A nanobody against a Bacillaceae beta-lactamase

The starting design is a 113-residue nanobody that sits against a Bacillaceae beta-lactamase using all three CDRs and part of its framework. The structures are computed, and every effect on binding is inferred from those models rather than measured.

Target sequence: MKIEELRDRLSNELAGCKGRASLFLEIEGSIIESNSNVVYQSASLIKLLILFEALRLIEAGKLQKDKIVTIKESDKIGDTGVLQAMKVKQLTVEDLLSLMIIVSDNSATNLLIDLIGINSINSAITMIGMKNSILQRKMLDFDAIQSGHDNFTSAADIALCLKEAVAGGSLNKHSKNTFFSFLLQQQFKEKLPFYLDDTLLKIGNKTGELPGVEHDCGIISYGKKQAFIVVLIDGLSEPESGKTAIRQIGKHVNRFITGISTETDHI

Starting nanobody: DVQLQASGGGSVQAGGSLRLSCVASQNISGFLLMGWYRQVPGSQRERVALILLSFIFYAGSVEGRFTISRDNAKNSIYLQMNNLKPEDSAVYYCRAVRSENYWGQGTQVTVSS

Here is the predicted structure of the unmutated complex.
Amino acid sequence: MKIEELRDRLSNELAGCKGRASLFLEIEGSIIESNSNVVYQSASLIKLLILFEALRLIEAGKLQKDKIVTIKESDKIGDTGVLQAMKVKQLTVEDLLSLMIIVSDNSATNLLIDLIGINSINSAITMIGMKNSILQRKMLDFDAIQSGHDNFTSAADIALCLKEAVAGGSLNKHSKNTFFSFLLQQQFKEKLPFYLDDTLLKIGNKTGELPGVEHDCGIISYGKKQAFIVVLIDGLSEPESGKTAIRQIGKHVNRFITGISTETDHI
Amino acid sequence: DVQLQASGGGSVQAGGSLRLSCVASQNISGFLLMGWYRQVPGSQRERVALILLSFIFYAGSVEGRFTISRDNAKNSIYLQMNNLKPEDSAVYYCRAVRSENYWGQGTQVTVSS
Repeated sequence: MKIEELRDRLSNELAGCKGRASLFLEIEGSIIESNSNVVYQSASLIKLLILFEALRLIEAGKLQKDKIVTIKESDKIGDTGVLQAMKVKQLTVEDLLSLMIIVSDNSATNLLIDLIGINSINSAITMIGMKNSILQRKMLDFDAIQSGHDNFTSAADIALCLKEAVAGGSLNKHSKNTFFSFLLQQQFKEKLPFYLDDTLLKIGNKTGELPGVEHDCGIISYGKKQAFIVVLIDGLSEPESGKTAIRQIGKHVNRFITGISTETDHI
Repeated sequence: DVQLQASGGGSVQAGGSLRLSCVASQNISGFLLMGWYRQVPGSQRERVALILLSFIFYAGSVEGRFTISRDNAKNSIYLQMNNLKPEDSAVYYCRAVRSENYWGQGTQVTVSS
């Protein structure tokens, strides 16, 4: 498959989506974009910036990965994650980072925001050059959302974050490997990774969901190459429509990289 | 109070294998996480392998060579270490977390070239 055929296939998937969709893909020296500077609610994709800033602070000796964080019952919030169901009272910073990324734990996320600070995270956003991105609220802060204080990003901005984190100058080699390792251990693989062949590819991803919002983004490592992909979708009346669009995008990317279809026998 | 007893360390040549065991004094089925850490004198402990609920994680330096597992009936976790390298030489500690953090005493692994 040539890059222009991939572009046409991805364009068709986006056009068929029943929501407002945006795409950024950098693969084998080419960039494919659609509405990549359009602003979206970030959902949990903002957790990538919390991880980035945490690793910067750890590398600089300003935060210790083995620092113990006390967890009060009032810190445990509902929905995504595992901490609200556990009796745990203390975890390390490294434990909280793992939970925040791999199962999108909102309790761990809010603890890390308190520990690192909103201003520190937003300074990292500015340093990377993410002009359409901001952290303005904690997870599950619906009062902030109602007052117009939400977390925002764009596909191009998330791609800048991913590229800076694993290939840029902001993190040393150890921290770059740590960033990618957290994404590789992602447990939510039902969107972008679904049709990617994990026997041939290393796939690190981070999902985001809100009412009417389905996001996924990732780093695909194969041989000595890396691809960066971001799909943001909002305005969805049916979540499965957005998830299906993201899976098909991953399927076309898989065919481009491997030349192998991952379709089931009934297709 | 949970006590962890680590064992199975020893000396082996590069390319060899060892299996570490960690036995808990109490039932481990309800623990949030259990894992293996290692420490070289003068360095911080580093995480090698982790079971977080049912999810398993490895440090990049050991992935594909080390396997963590658990046996709830024996209140034990294990670390199977294959294709050992001199840089894997360290004291290995098991860790378990329920409400509090519990550490084993450690077991020495020495890999010679």

Numbering runs sequentially along each chain, not by an antibody scheme. In CDR1, L32 rests against the target's M86, V88 and L91. In CDR2, L52 meets the target's L99, L53 its V82 and M86, F55 its V103 and Q187, and F57 its I102 and Q185. Framework R47 lies against the target's E94 and hydrogen-bonds to its S98. In CDR3, R95 forms a salt bridge with the target's D95, while S99 and N101 hydrogen-bond to the target's backbone at K89 and Q90, respectively. Substitutions always refer to the nanobody, and each variant is built on and compared with the current lead, initially this design.

The first variant, R95M, is predicted to bind far worse. Methionine keeps much of the arginine's length but cannot form its salt bridge with the target's D95, and the nanobody no longer settles into a reliable position. The charge pair probably helps anchor CDR3.

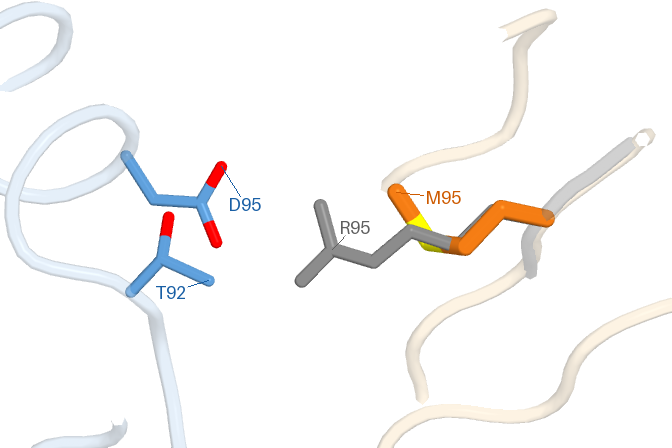
R95M laid onto the earlier pose near target T92 and D95, with the old side chain gray, the new one orange and target residues blue. Throughout, dashed lines are the polar contacts of just the one model drawn; a bond that most other predictions lack is treated as absent in the text.

F57A leaves predicted binding about the same. The alanine retains the contact with the target's Q185 but loses I102, while framework R45 gains a backbone hydrogen bond to the target's K65. The ring seems dispensable, but the starting design remains the lead.

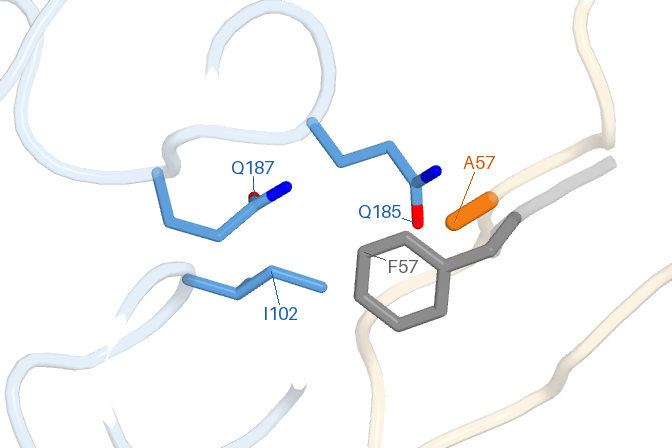
F57A with target I102, Q185 and Q187.

G30V, in CDR1, is predicted to bind much worse. The glycine only grazes the target's M86, yet with valine there is no dependable model of the complex. Contacts do not explain this; the loop may need a backbone shape that a branched residue resists.

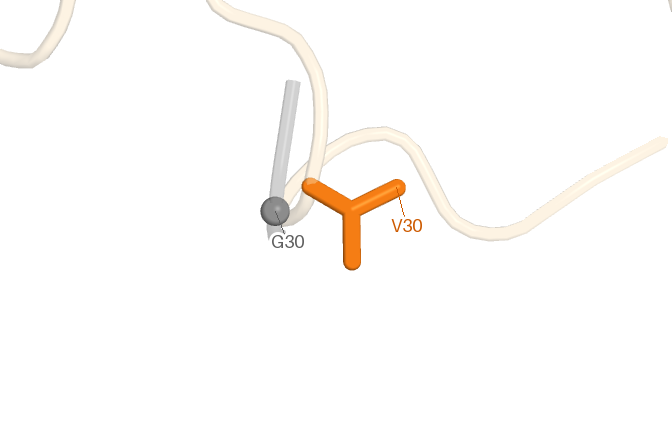
G30V, with no target residue close enough to draw.

F55M makes little difference to predicted binding. Methionine reaches the same target residues, V103 and Q187, and the nanobody's F57 now also meets Q187. A flexible hydrophobic chain can apparently stand in for the ring, but it is not carried forward.

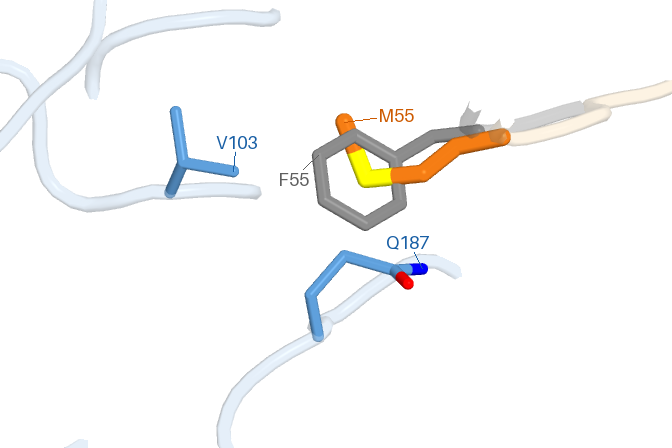
F55M with target V103 and Q187.

F57I is predicted to bind better and becomes the current lead. Isoleucine contacts the target's I102 and Q185, just as phenylalanine does, so the partners alone do not explain the gain. A branched aliphatic chain may fit this helical surface more snugly than a ring while keeping the I102 contact that alanine gives up.

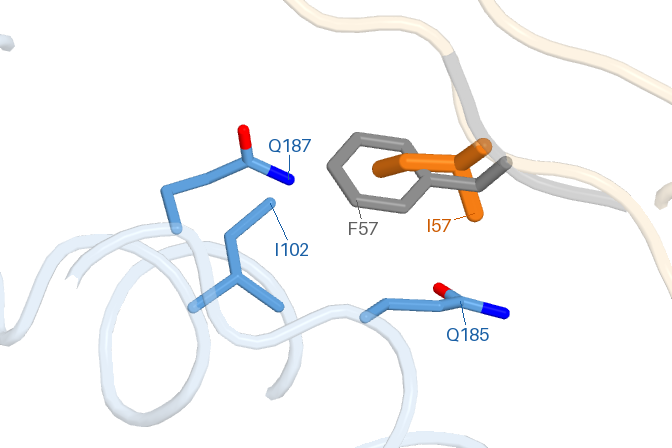
F57I with target I102, Q185 and Q187.

With S99L, predicted binding falls sharply. The backbone hydrogen bond to the target's K89 survives, but the leucine leans against K87, whereas the serine nestles against K89. A bulky nonpolar group may be poorly suited to this lysine-bearing loop.

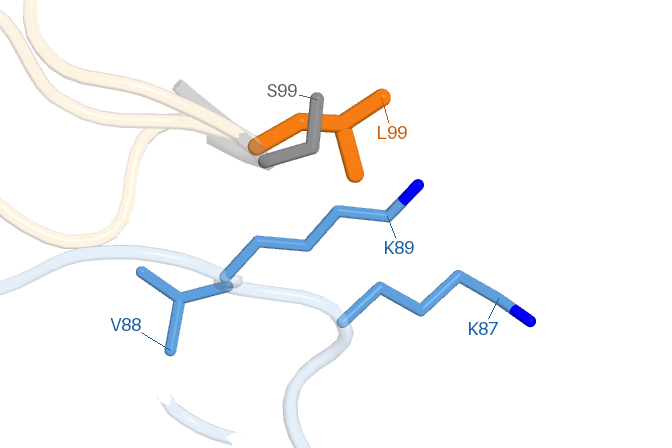
S99L with target K87, V88 and K89.

The pair L32F/S99L is also predicted to bind far worse. No reliable arrangement emerges, so we cannot tell what replaces L32's contacts with the target's M86, V88 and L91, or S99's with K89. Since S99L is damaging alone, this says little about the phenylalanine.

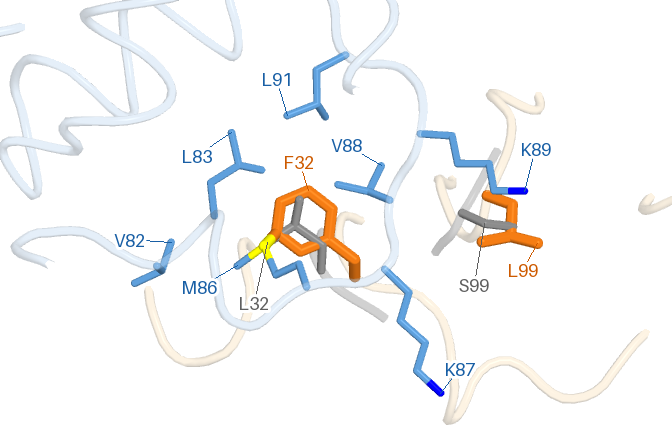
L32F/S99L with target V82, L83, M86, K87, V88, K89 and L91.

R95L brings a large drop in predicted binding. Like methionine, leucine offers the target's D95 no charged partner, and the placement again becomes uncertain. Two hydrophobic replacements with the same result strengthen the case for the salt bridge.

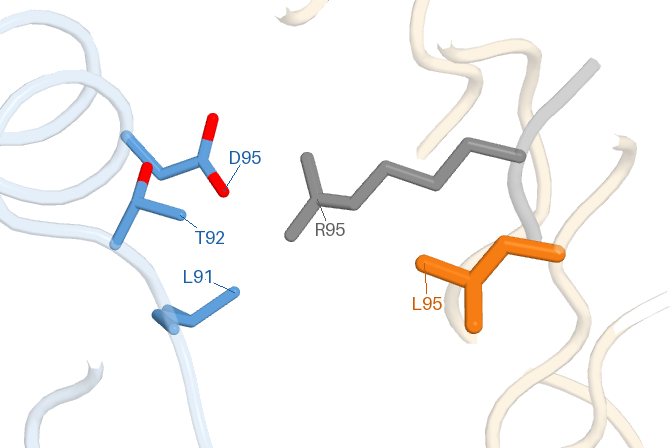
R95L with target L91, T92 and D95.

F55Y/S99L is predicted to bind much worse. Tyrosine keeps the phenylalanine's contacts with the target's V103 and Q187, while the leucine again shifts toward K87 and retains the backbone bond to K89. S99L could account for the loss, leaving the effect of the added hydroxyl unresolved.

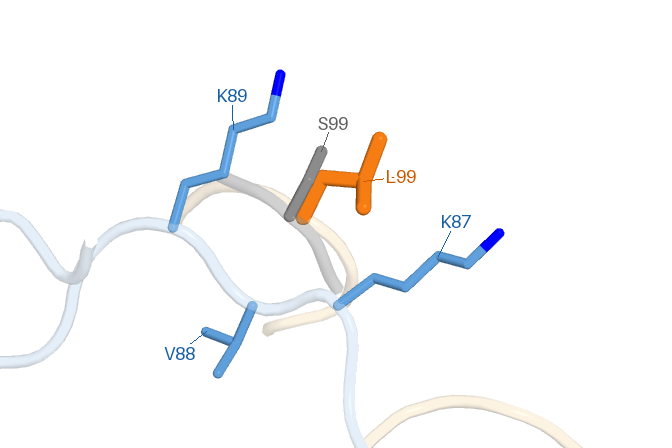
S99L from the F55Y/S99L variant, with target K87, V88 and K89.

For L32M/S99N, predicted binding is essentially unchanged, and the lead stays. Methionine holds the target's M86 and V88 but loses L91. Asparagine preserves the backbone bond to K89, though not the serine's packing against it. A polar residue seems acceptable at the nanobody's position 99, although the two substitutions could offset each other.

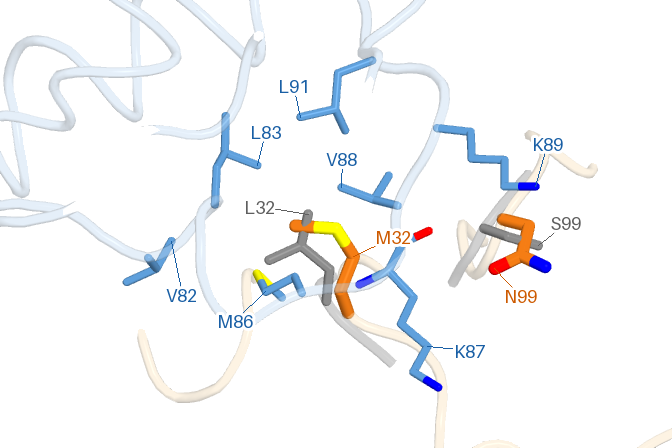
L32M/S99N with target V82, L83, M86, K87, V88, K89 and L91.

L32F/R98L is predicted to bind far better and takes over as the current lead. Phenylalanine keeps the target's M86, V88 and L91 and adds its V82, L83 and L99, spreading across a hydrophobic patch that leucine only partly covers. At the nanobody's position 98, leucine merely brushes the target's K87 and V88, as arginine does, and the neighboring S99 gains a backbone hydrogen bond to the target's Q90. The ring's wider burial is an attractive explanation, but removing a positive charge near K87 could also help, and neither substitution is tested alone.

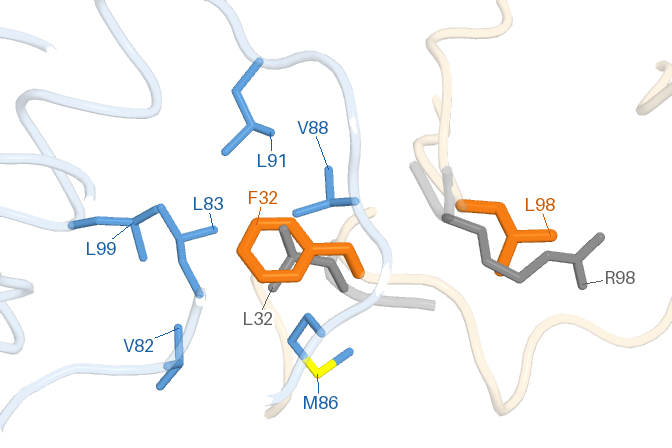
L32F/R98L with target V82, L83, M86, V88, L91 and L99.

On this background, S99L is predicted to bind far worse. Both backbone bonds, to the target's K89 and Q90, persist, and leucine keeps the K89 packing while adding K87. The extra contact does not help, which suggests the trouble lies in the side chain's bulk or nonpolar character rather than in lost hydrogen bonds.

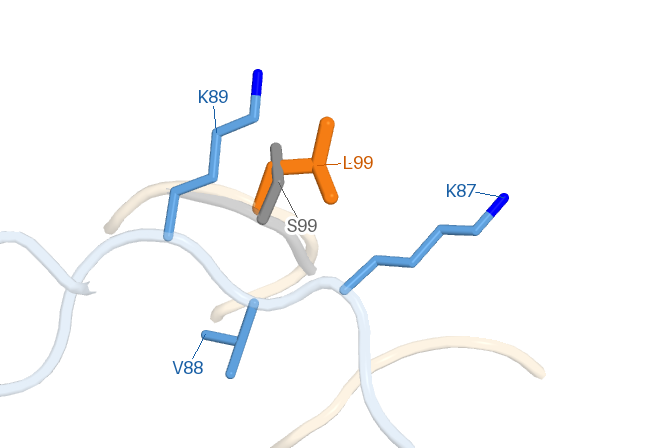
S99L with target K87, V88 and K89.

F55V/N101P weakens predicted binding severely, and the complex cannot be modelled with confidence. Valine may be too short to span the target's V103 and Q187. Proline cannot donate the asparagine's hydrogen bond to the backbone of the target's Q90, and it constrains CDR3. Either or both could be responsible.

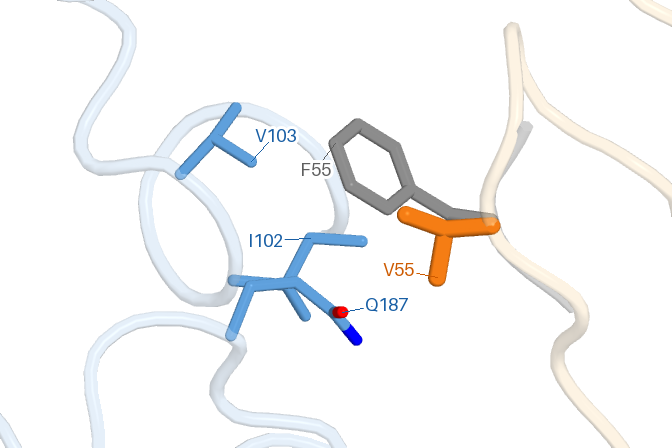
F55V from the F55V/N101P variant, laid onto the earlier pose, with target I102, V103 and Q187.

I56A is predicted to bind worse. The isoleucine has no consistent target contact, and the alanine only skims the target's Q185, so direct contacts offer no explanation. I56 may instead support the shape of CDR2 between its contacting neighbors, F55 and I57.

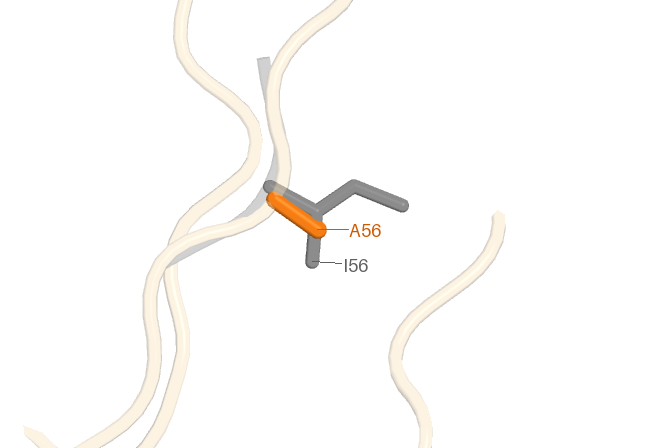
I56A, with no target residue close enough to draw.

L52M improves predicted binding and becomes the current lead. Methionine keeps the leucine's contact with the target's L99 and extends to its D95, while the nanobody's F55 picks up the target's I102. The longer, unbranched chain plausibly lets CDR2 settle more closely against the helix.

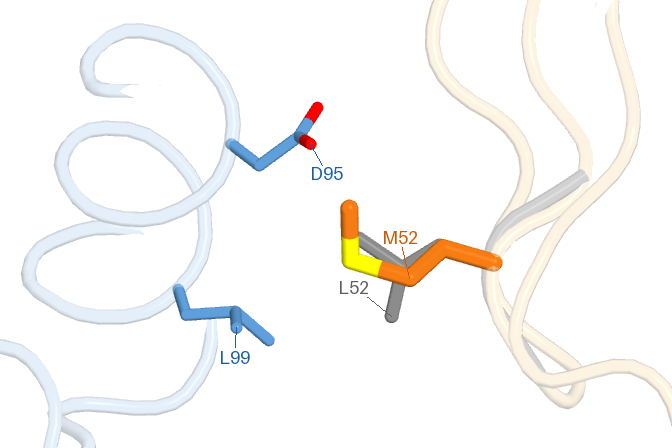
L52M with target D95 and L99.

S99D is predicted to bind about as well as the lead and is not kept. Aspartate reproduces the serine's backbone bonds to the target's K89 and Q90 and its packing against K89. No salt bridge appears despite the nearby lysines, so the position seems to tolerate a compact polar residue without rewarding negative charge.

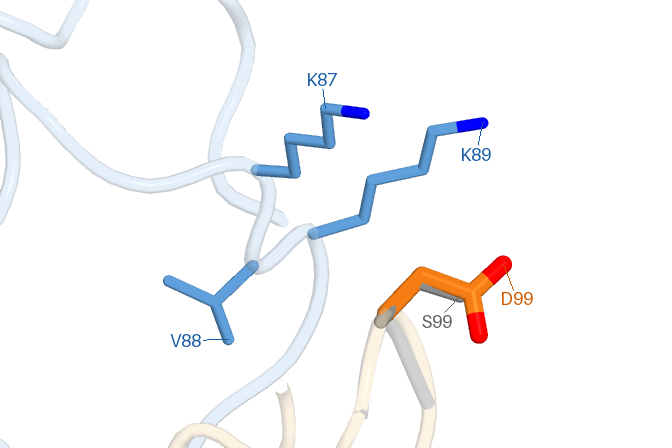
S99D with target K87, V88 and K89.

With I56S, the nanobody is predicted to bind worse. Both isoleucine and serine make only glancing contact with the target's Q185, but a hydrogen bond from framework Q44 to the target's Q64 disappears. As with alanine, shrinking this side chain may disturb how the nanobody sits.

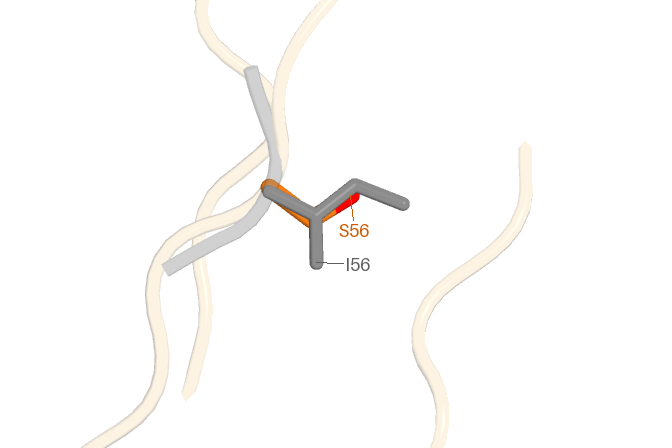
I56S, with no target residue close enough to draw.

The best design overall carries L32F/M52's parent substitution L52M together with F57I and R98L, that is, L32F/L52M/F57I/R98L. It is predicted to bind far better than the start, with a confidently modelled interface.

Final nanobody: DVQLQASGGGSVQAGGSLRLSCVASQNISGFFLMGWYRQVPGSQRERVALIMLSFIIYAGSVEGRFTISRDNAKNSIYLQMNNLKPEDSAVYYCRAVLSENYWGQGTQVTVSS

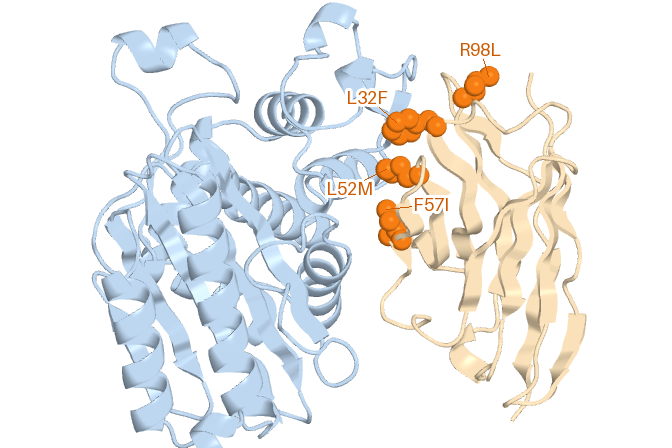
The final complex, with the target pale blue, the nanobody pale orange and side chains that differ from the start as orange spheres.

The predictions favor a binder that covers this target's hydrophobic surface and secures it with specific polar bonds. They favor an aromatic ring at nanobody position 32 over the target's V82, L83, M86, V88, L91 and L99, with the caveat that this gain comes alongside R98L. Along the target's helical face, they favor methionine at nanobody position 52, phenylalanine or methionine at 55, and isoleucine at 57. The target's D95 is best met by the nanobody's R95, and its K89 and Q90 by backbone bonds from a compact polar residue at nanobody position 99. The nanobody's R47 and L53 keep their contacts in the final design but are untested, and its N101 is changed only in a pair. The predictions argue against hydrophobic replacements for R95, leucine at nanobody position 99, valine in place of G30 and small residues in place of I56, even though those last two positions hardly reach the target.